Researcher: The target is the FAD assembly factor SdhE from Pseudomonadota, possibly a single domain of it, and the binder is an antibody Fv.

Target sequence: MRELDVLLERYLAGSYQFASSQDKAAFEQILALQDPELARYLLAGHEPTDPAIASVVAQISPRPSVR

Starting design: VH: QVQLVQSGAEVKKPGASVKVSCKASGYTFTYYAMNWVRQAPGQGLEWMGNIRPIDGETNYNEKFKNRVTMTRDTSTSTVYMELSSLRSEDTAVYYCARSSYLSLAYWGQGTLVTVSS VL: DIVMTQSPDSLAVSLGERATINCKSSQSLFDSFLNKNLLTWYQQKPGQPPKLLIYWASTRHSGVPDRFSGSGSGTDFTLTISSLQAEDVAVYYCQNIESFPYTFGGGTKVEIK

How does this design sit?

Modeller: The structures and binding effects discussed here are all computed predictions, not measurements. Antibody residues carry H: for the heavy chain or L: for the light, numbered sequentially along each chain. Residues without a prefix are the target's.

The heavy chain lays H:Tyr31 and H:Tyr32 against Arg10 and gathers several side chains around Phe18. H:Ala33 makes a backbone hydrogen bond with Ala13, while CDR-H3 runs past Glu9, Leu12, Tyr16 and Gln17. Both chains hydrogen-bond to Gln17. CDR-L1 covers Leu12, Tyr16, Lys24, Ala25 and Phe27.

Researcher: What does L:I97M do? L:Ile97, in CDR-L3, has no steady contact with the target.

Modeller: It ranks better and becomes the working design. The methionine makes no steady contact either. Elsewhere, H:Ser99 gains a hydrogen bond to Gln17, H:Leu102 loses its backbone bond to that residue, and H:Tyr101 leaves Leu12. The effect may be indirect, through how the loops settle, but the contacts do not explain it.

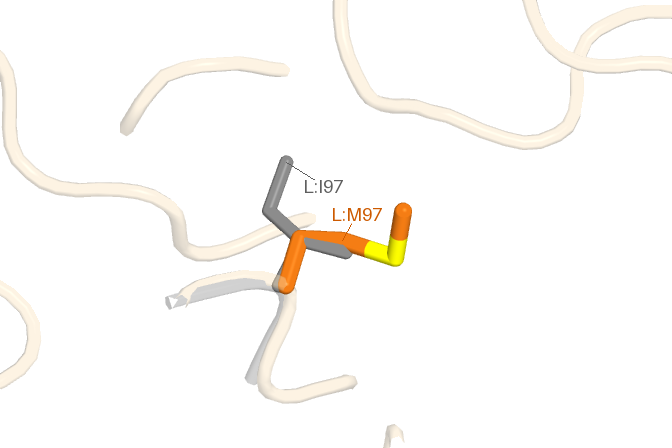
L:I97M, with the old side chain gray and the new one orange; target residues, blue in these close-ups, are too distant to appear here. The close-ups each come from a single predicted structure, whose polar contacts are dashed; the discussion ignores those that don't recur across predictions.

Researcher: H:Glu57 in CDR-H2 rests against Phe18. What about H:E57Q?

Modeller: The ranking is about the same, so the working design stays. Glutamine rests on Phe18 too. The two side chains are similar in shape, which suggests that the charge matters little to this contact.

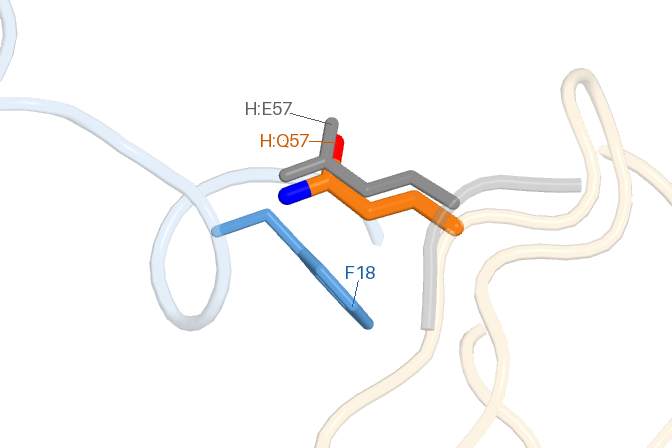
H:E57Q beside the target's Phe18.

Researcher: In CDR-L1, L:Phe33 lies on Lys24 and Ala25. How does L:F33L fare?

Modeller: That variant ranks far worse and is dropped. Leucine touches Tyr16, Lys24, Phe27 and Glu28, but other contacts give way: L:Asp31 stops packing against Tyr16, L:Leu34 leaves Phe27, and H:Tyr101 loses its backbone hydrogen bond to Glu9. A branched side chain probably sits differently from a flat ring and unsettles its neighbours.

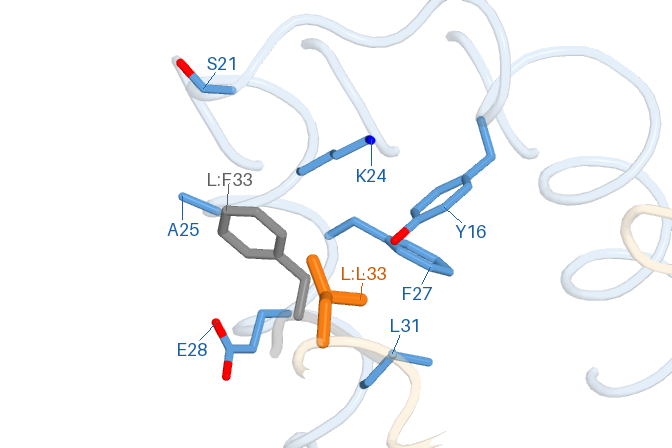
L:F33L with the target's Tyr16, Lys24, Ala25, Phe27 and Glu28.

Researcher: Take H:E57Q + L:F33H + L:L34I together. The old residues touch, respectively, Phe18; Lys24 and Ala25; and Leu12, Tyr16 and Phe27.

Modeller: This combination ranks better, and all three replacements enter the working design. H:Gln57 stays on Phe18. L:His33 keeps the ring contacts with Lys24 and Ala25 and adds a hydrogen bond to Glu28. L:Ile34 holds the leucine's contacts and also reaches Leu31, so it may fit that hydrophobic patch more fully. H:E57Q made little difference alone, but this variant cannot separate the light-chain replacements.

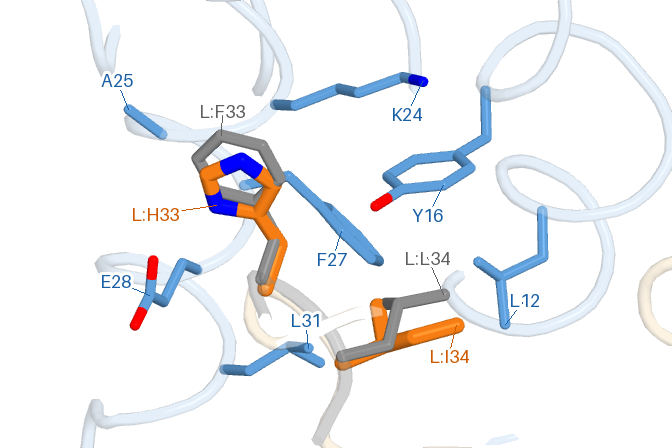
L:F33H + L:L34I facing the target's Leu12, Tyr16, Lys24, Ala25, Phe27, Glu28 and Leu31.

Researcher: And if L:H33F restores the phenylalanine, in place of the histidine that touches Lys24 and Ala25 and bonds to Glu28?

Modeller: It ranks about level, and the histidine is kept. Phenylalanine lies against all of those residues without the hydrogen bond. A flat ring therefore seems to matter more than that bond, which also fits the leucine result. By elimination, L:L34I is the likeliest source of the previous gain, although it is never assessed alone.

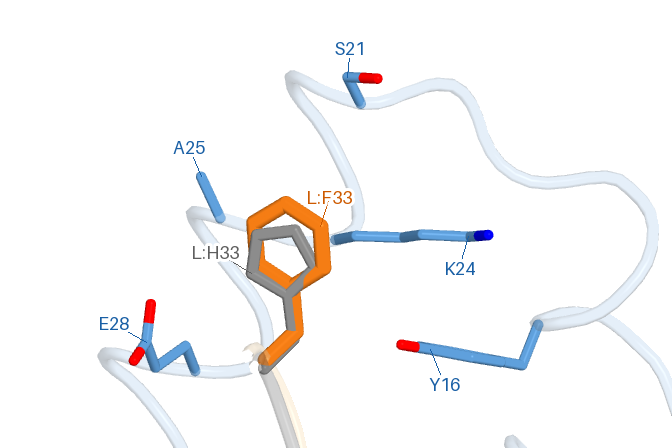
L:H33F near the target's Lys24, Ala25 and Glu28.

Researcher: Consider H:N59Y + H:S99I + L:F100V. H:Asn59 touches Phe18, H:Ser99 touches Ala13 and hydrogen-bonds to Gln17, and L:Phe100 lies against Gln17.

Modeller: Together they rank worse, and none is kept. H:Tyr59 only grazes Phe18, H:Ile99 meets Ala13 and Gln17 without a hydrogen bond, and L:Val100 has no steady contact. H:Tyr31 gains a backbone bond with Gly14 and L:Tyr102 settles against Gln17, but H:Tyr32 leaves Arg10 and L:Trp56 leaves Leu12. Losing a polar partner and an aromatic cover around Gln17 could be the cost, though no single replacement can be blamed.

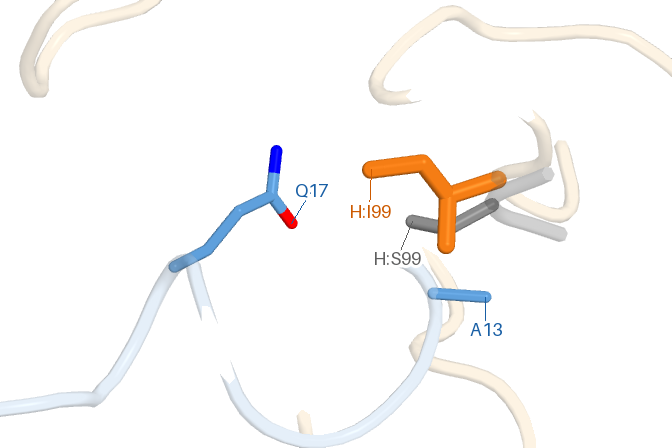
H:S99I beside the target's Ala13 and Gln17.

Researcher: H:Ile51 in CDR-H2 only brushes Phe18. Does H:I51L change anything?

Modeller: The ranking hardly moves, and isoleucine stays. Leucine is just as marginal a neighbour of Phe18, so exchanging these similar hydrophobic residues probably changes little that the target meets.

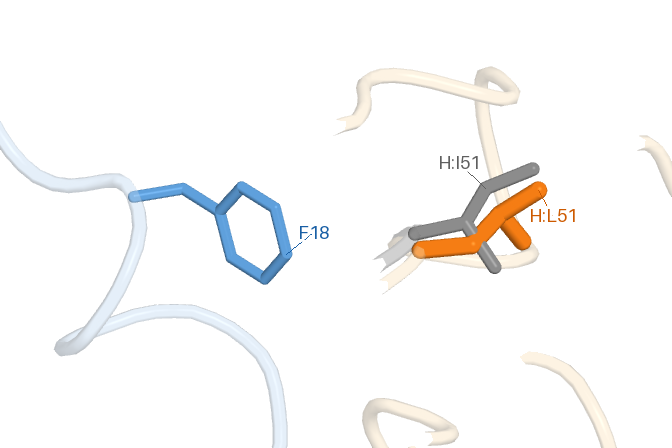
H:I51L near the target's Phe18.

Researcher: What about H:Y32N + H:Y101K + L:D31W? H:Tyr32 covers Arg10 and Ala13. H:Tyr101 lies on Glu9 and bonds to it through the backbone. L:Asp31 both touches and hydrogen-bonds to Tyr16.

Modeller: The variant ranks far worse and is set aside. It has no reliably predicted binding position, so there are no new contacts to read. It removes aromatic rings from the heavy chain's interface and puts a bulky ring in place of a small polar partner of Tyr16. Any of these could contribute.

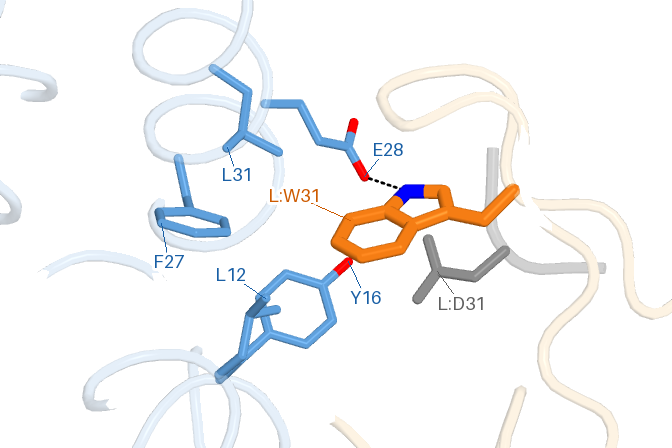
L:D31W with the target's Leu12, Tyr16, Phe27, Glu28 and Leu31.

Researcher: How does H:N59D do by itself, replacing the asparagine next to Phe18?

Modeller: Aspartate ranks worse, so asparagine remains. The Phe18 contact persists and L:Tyr102 gains packing against Gln17, so the contacts do not account for the drop. One possibility is that a negative charge is costly to shield from water beside an aromatic ring.

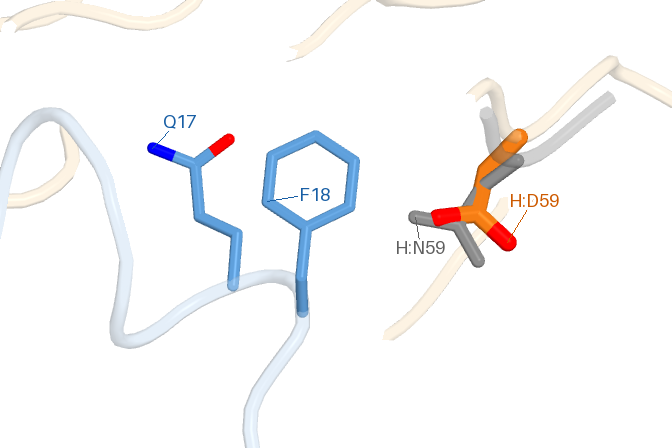
H:N59D beside the target's Gln17 and Phe18.

Researcher: Take H:R52V + L:D31V + L:I34M. H:Arg52 lies against Phe18, L:Asp31 bonds to Tyr16, and L:Ile34 meets Leu12, Tyr16, Phe27 and Leu31.

Modeller: This ranks far worse, and the working design is unchanged. The prediction cannot place the variant on the target with confidence. Valine lacks arginine's reach and aspartate's hydrogen bonding, and methionine is more flexible than isoleucine, but their effects cannot be separated. Both variants without a dependable position replace L:Asp31, which makes that change a suspect.

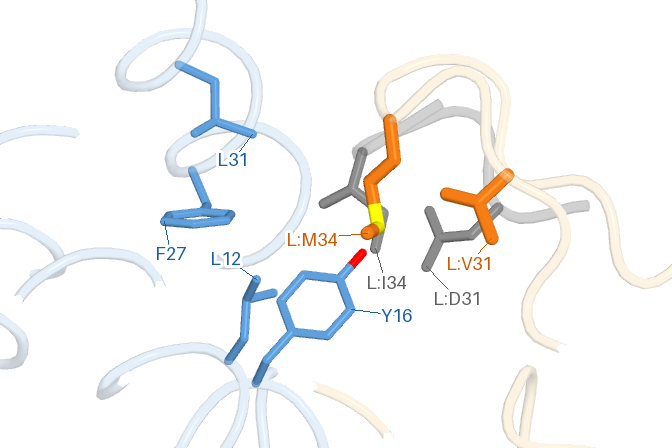
L:I34M + L:D31V laid onto the working design's pose, with the target's Leu12, Tyr16, Phe27 and Leu31.

Researcher: H:Ser99 in CDR-H3 touches Ala13 and bonds to Gln17. What happens with H:S99Q?

Modeller: It ranks much the same, and serine is retained. Glutamine keeps both interactions and adds a hydrogen bond to the backbone of Leu12, while L:Tyr102 gains a bond and packing with Gln17. Extra hydrogen bonds need not improve predicted binding, perhaps because they displace water and restrain a longer side chain.

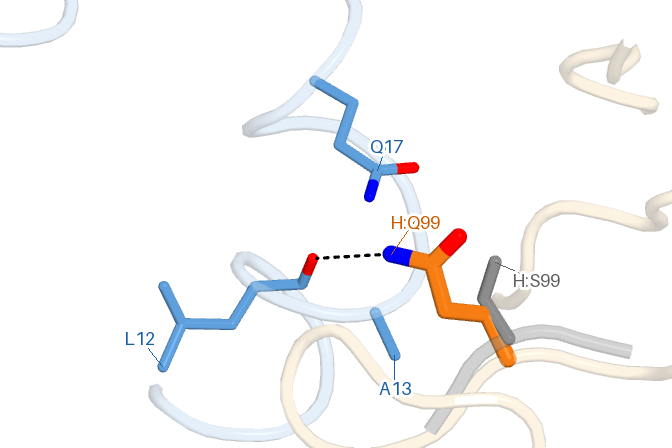
H:S99Q among the target's Leu12, Ala13 and Gln17.

Researcher: Its neighbour H:Ser100 hydrogen-bonds to Glu9. What about H:S100M?

Modeller: Again the ranking is essentially unchanged, and the replacement is not adopted. Methionine loses that bond and just skims Ala13, and the backbone bond from H:Tyr101 to Glu9 also goes. These bonds seem to contribute little overall, possibly because water serves Glu9 about as well.

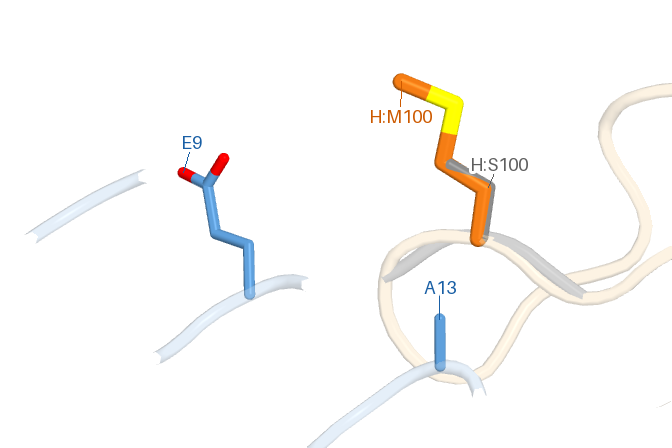
H:S100M with the target's Glu9 and Ala13.

Researcher: What does L:D31F do alone, given the aspartate's hydrogen bond and packing with Tyr16?

Modeller: Phenylalanine ranks far worse and is discarded. No trustworthy bound arrangement emerges. Changing this position is thus enough to upset the prediction, and it may have contributed to both earlier combinations that replaced it. The ring cannot reproduce the aspartate's hydrogen bond and may crowd the loop.

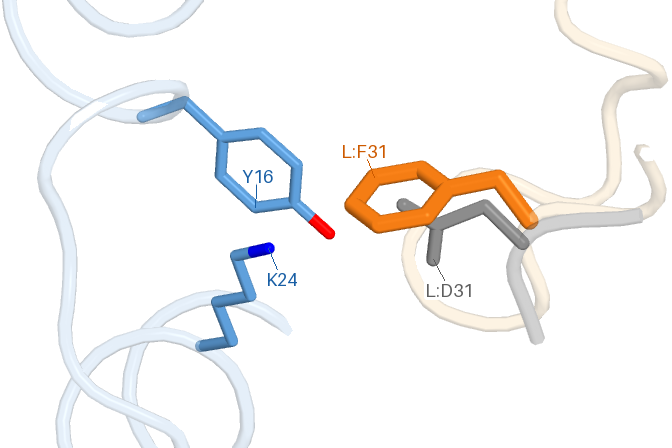
L:D31F laid onto the working design's pose, with the target's Tyr16 and Lys24.

Researcher: In the working design, L:Tyr102 of CDR-L3 makes only slight contact with Gln17. How does L:Y102N compare?

Modeller: It ranks better and becomes the working design. Asparagine hydrogen-bonds to Gln17. Meanwhile H:Ser99 gives up its bond to Gln17, H:Asn59 leaves Phe18, and L:Trp56 leaves Leu12. A compact amide may pair with the target's glutamine more comfortably than a large ring does. Fit probably matters as well as bonding, since the tyrosine bonded to Gln17 in H:S99Q without improving the ranking.

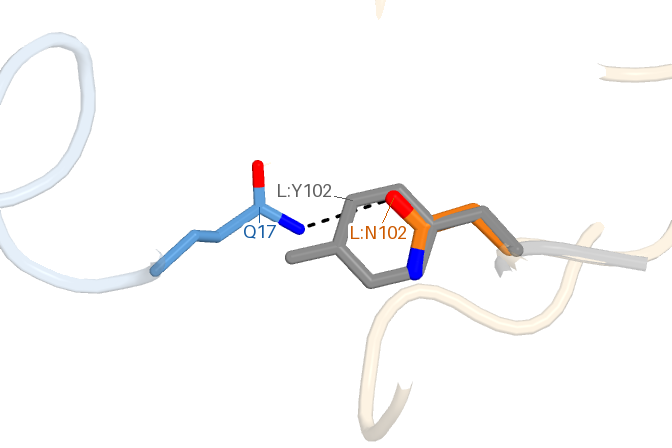
L:Y102N beside the target's Gln17.

Researcher: And L:D31S, where the aspartate still touches and bonds to Tyr16?

Modeller: Serine ranks worse, so aspartate stays. It scarcely reaches Tyr16 and the hydrogen bond is gone, although L:Trp56 regains Leu12. The drop is milder than with phenylalanine. That suggests a small polar residue is easier to accommodate, while aspartate's reach and carboxylate suit Tyr16 better.

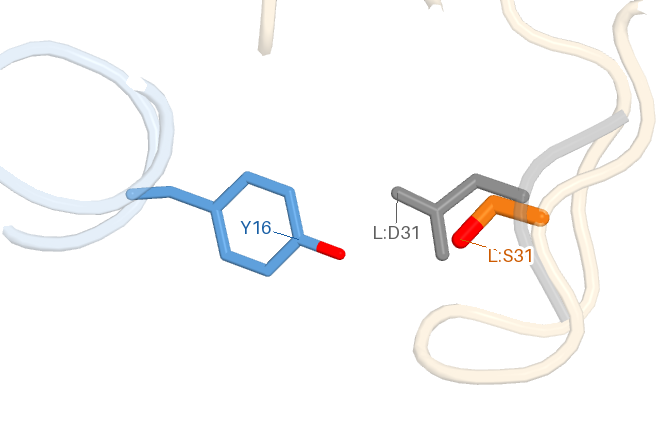
L:D31S beside the target's Tyr16.

Researcher: Which design is best overall?

Modeller: The one carrying H:E57Q + L:F33H + L:L34I + L:I97M + L:Y102N. It ranks far better than the start, and its interface is predicted with confidence.

Final design: VH: QVQLVQSGAEVKKPGASVKVSCKASGYTFTYYAMNWVRQAPGQGLEWMGNIRPIDGQTNYNEKFKNRVTMTRDTSTSTVYMELSSLRSEDTAVYYCARSSYLSLAYWGQGTLVTVSS VL: DIVMTQSPDSLAVSLGERATINCKSSQSLFDSHINKNLLTWYQQKPGQPPKLLIYWASTRHSGVPDRFSGSGSGTDFTLTISSLQAEDVAVYYCQNMESFPNTFGGGTKVEIK

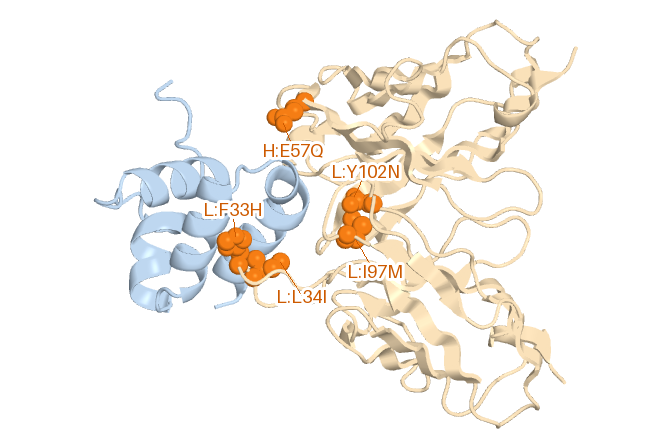
The whole final complex, with the target pale blue, the binder pale orange, and side chains that differ from the start as orange spheres.

Researcher: What does this target want from a binder?

Modeller: The predictions favor a close fit of CDR-L1 to the target's helical surface. That means aspartate at L:31 to bond with Tyr16, a flat ring such as histidine or phenylalanine at L:33 over Lys24 and Ala25, and probably isoleucine at L:34 against Leu12, Tyr16, Phe27 and Leu31. They also favor asparagine at L:102 for Gln17, and methionine at L:97 for reasons the contacts leave unclear.

The heavy chain completes the modelled interface, with H:Tyr31 and H:Tyr32 on Arg10, H:Ala33 bonded to Ala13, H:Tyr101 on Glu9, H:Leu102 across Leu12, Tyr16 and Gln17, and H:Asn50 and H:Arg52 around Phe18. None of these is varied alone, so their individual importance is uncertain. H:51, H:57, H:99 and H:100 tolerate the single replacements tried.

The predictions argue against replacing L:Asp31, especially with a bulky hydrophobic residue, and against leucine at L:33 or aspartate at H:59. Added contacts or hydrogen bonds do not by themselves promise better predicted binding.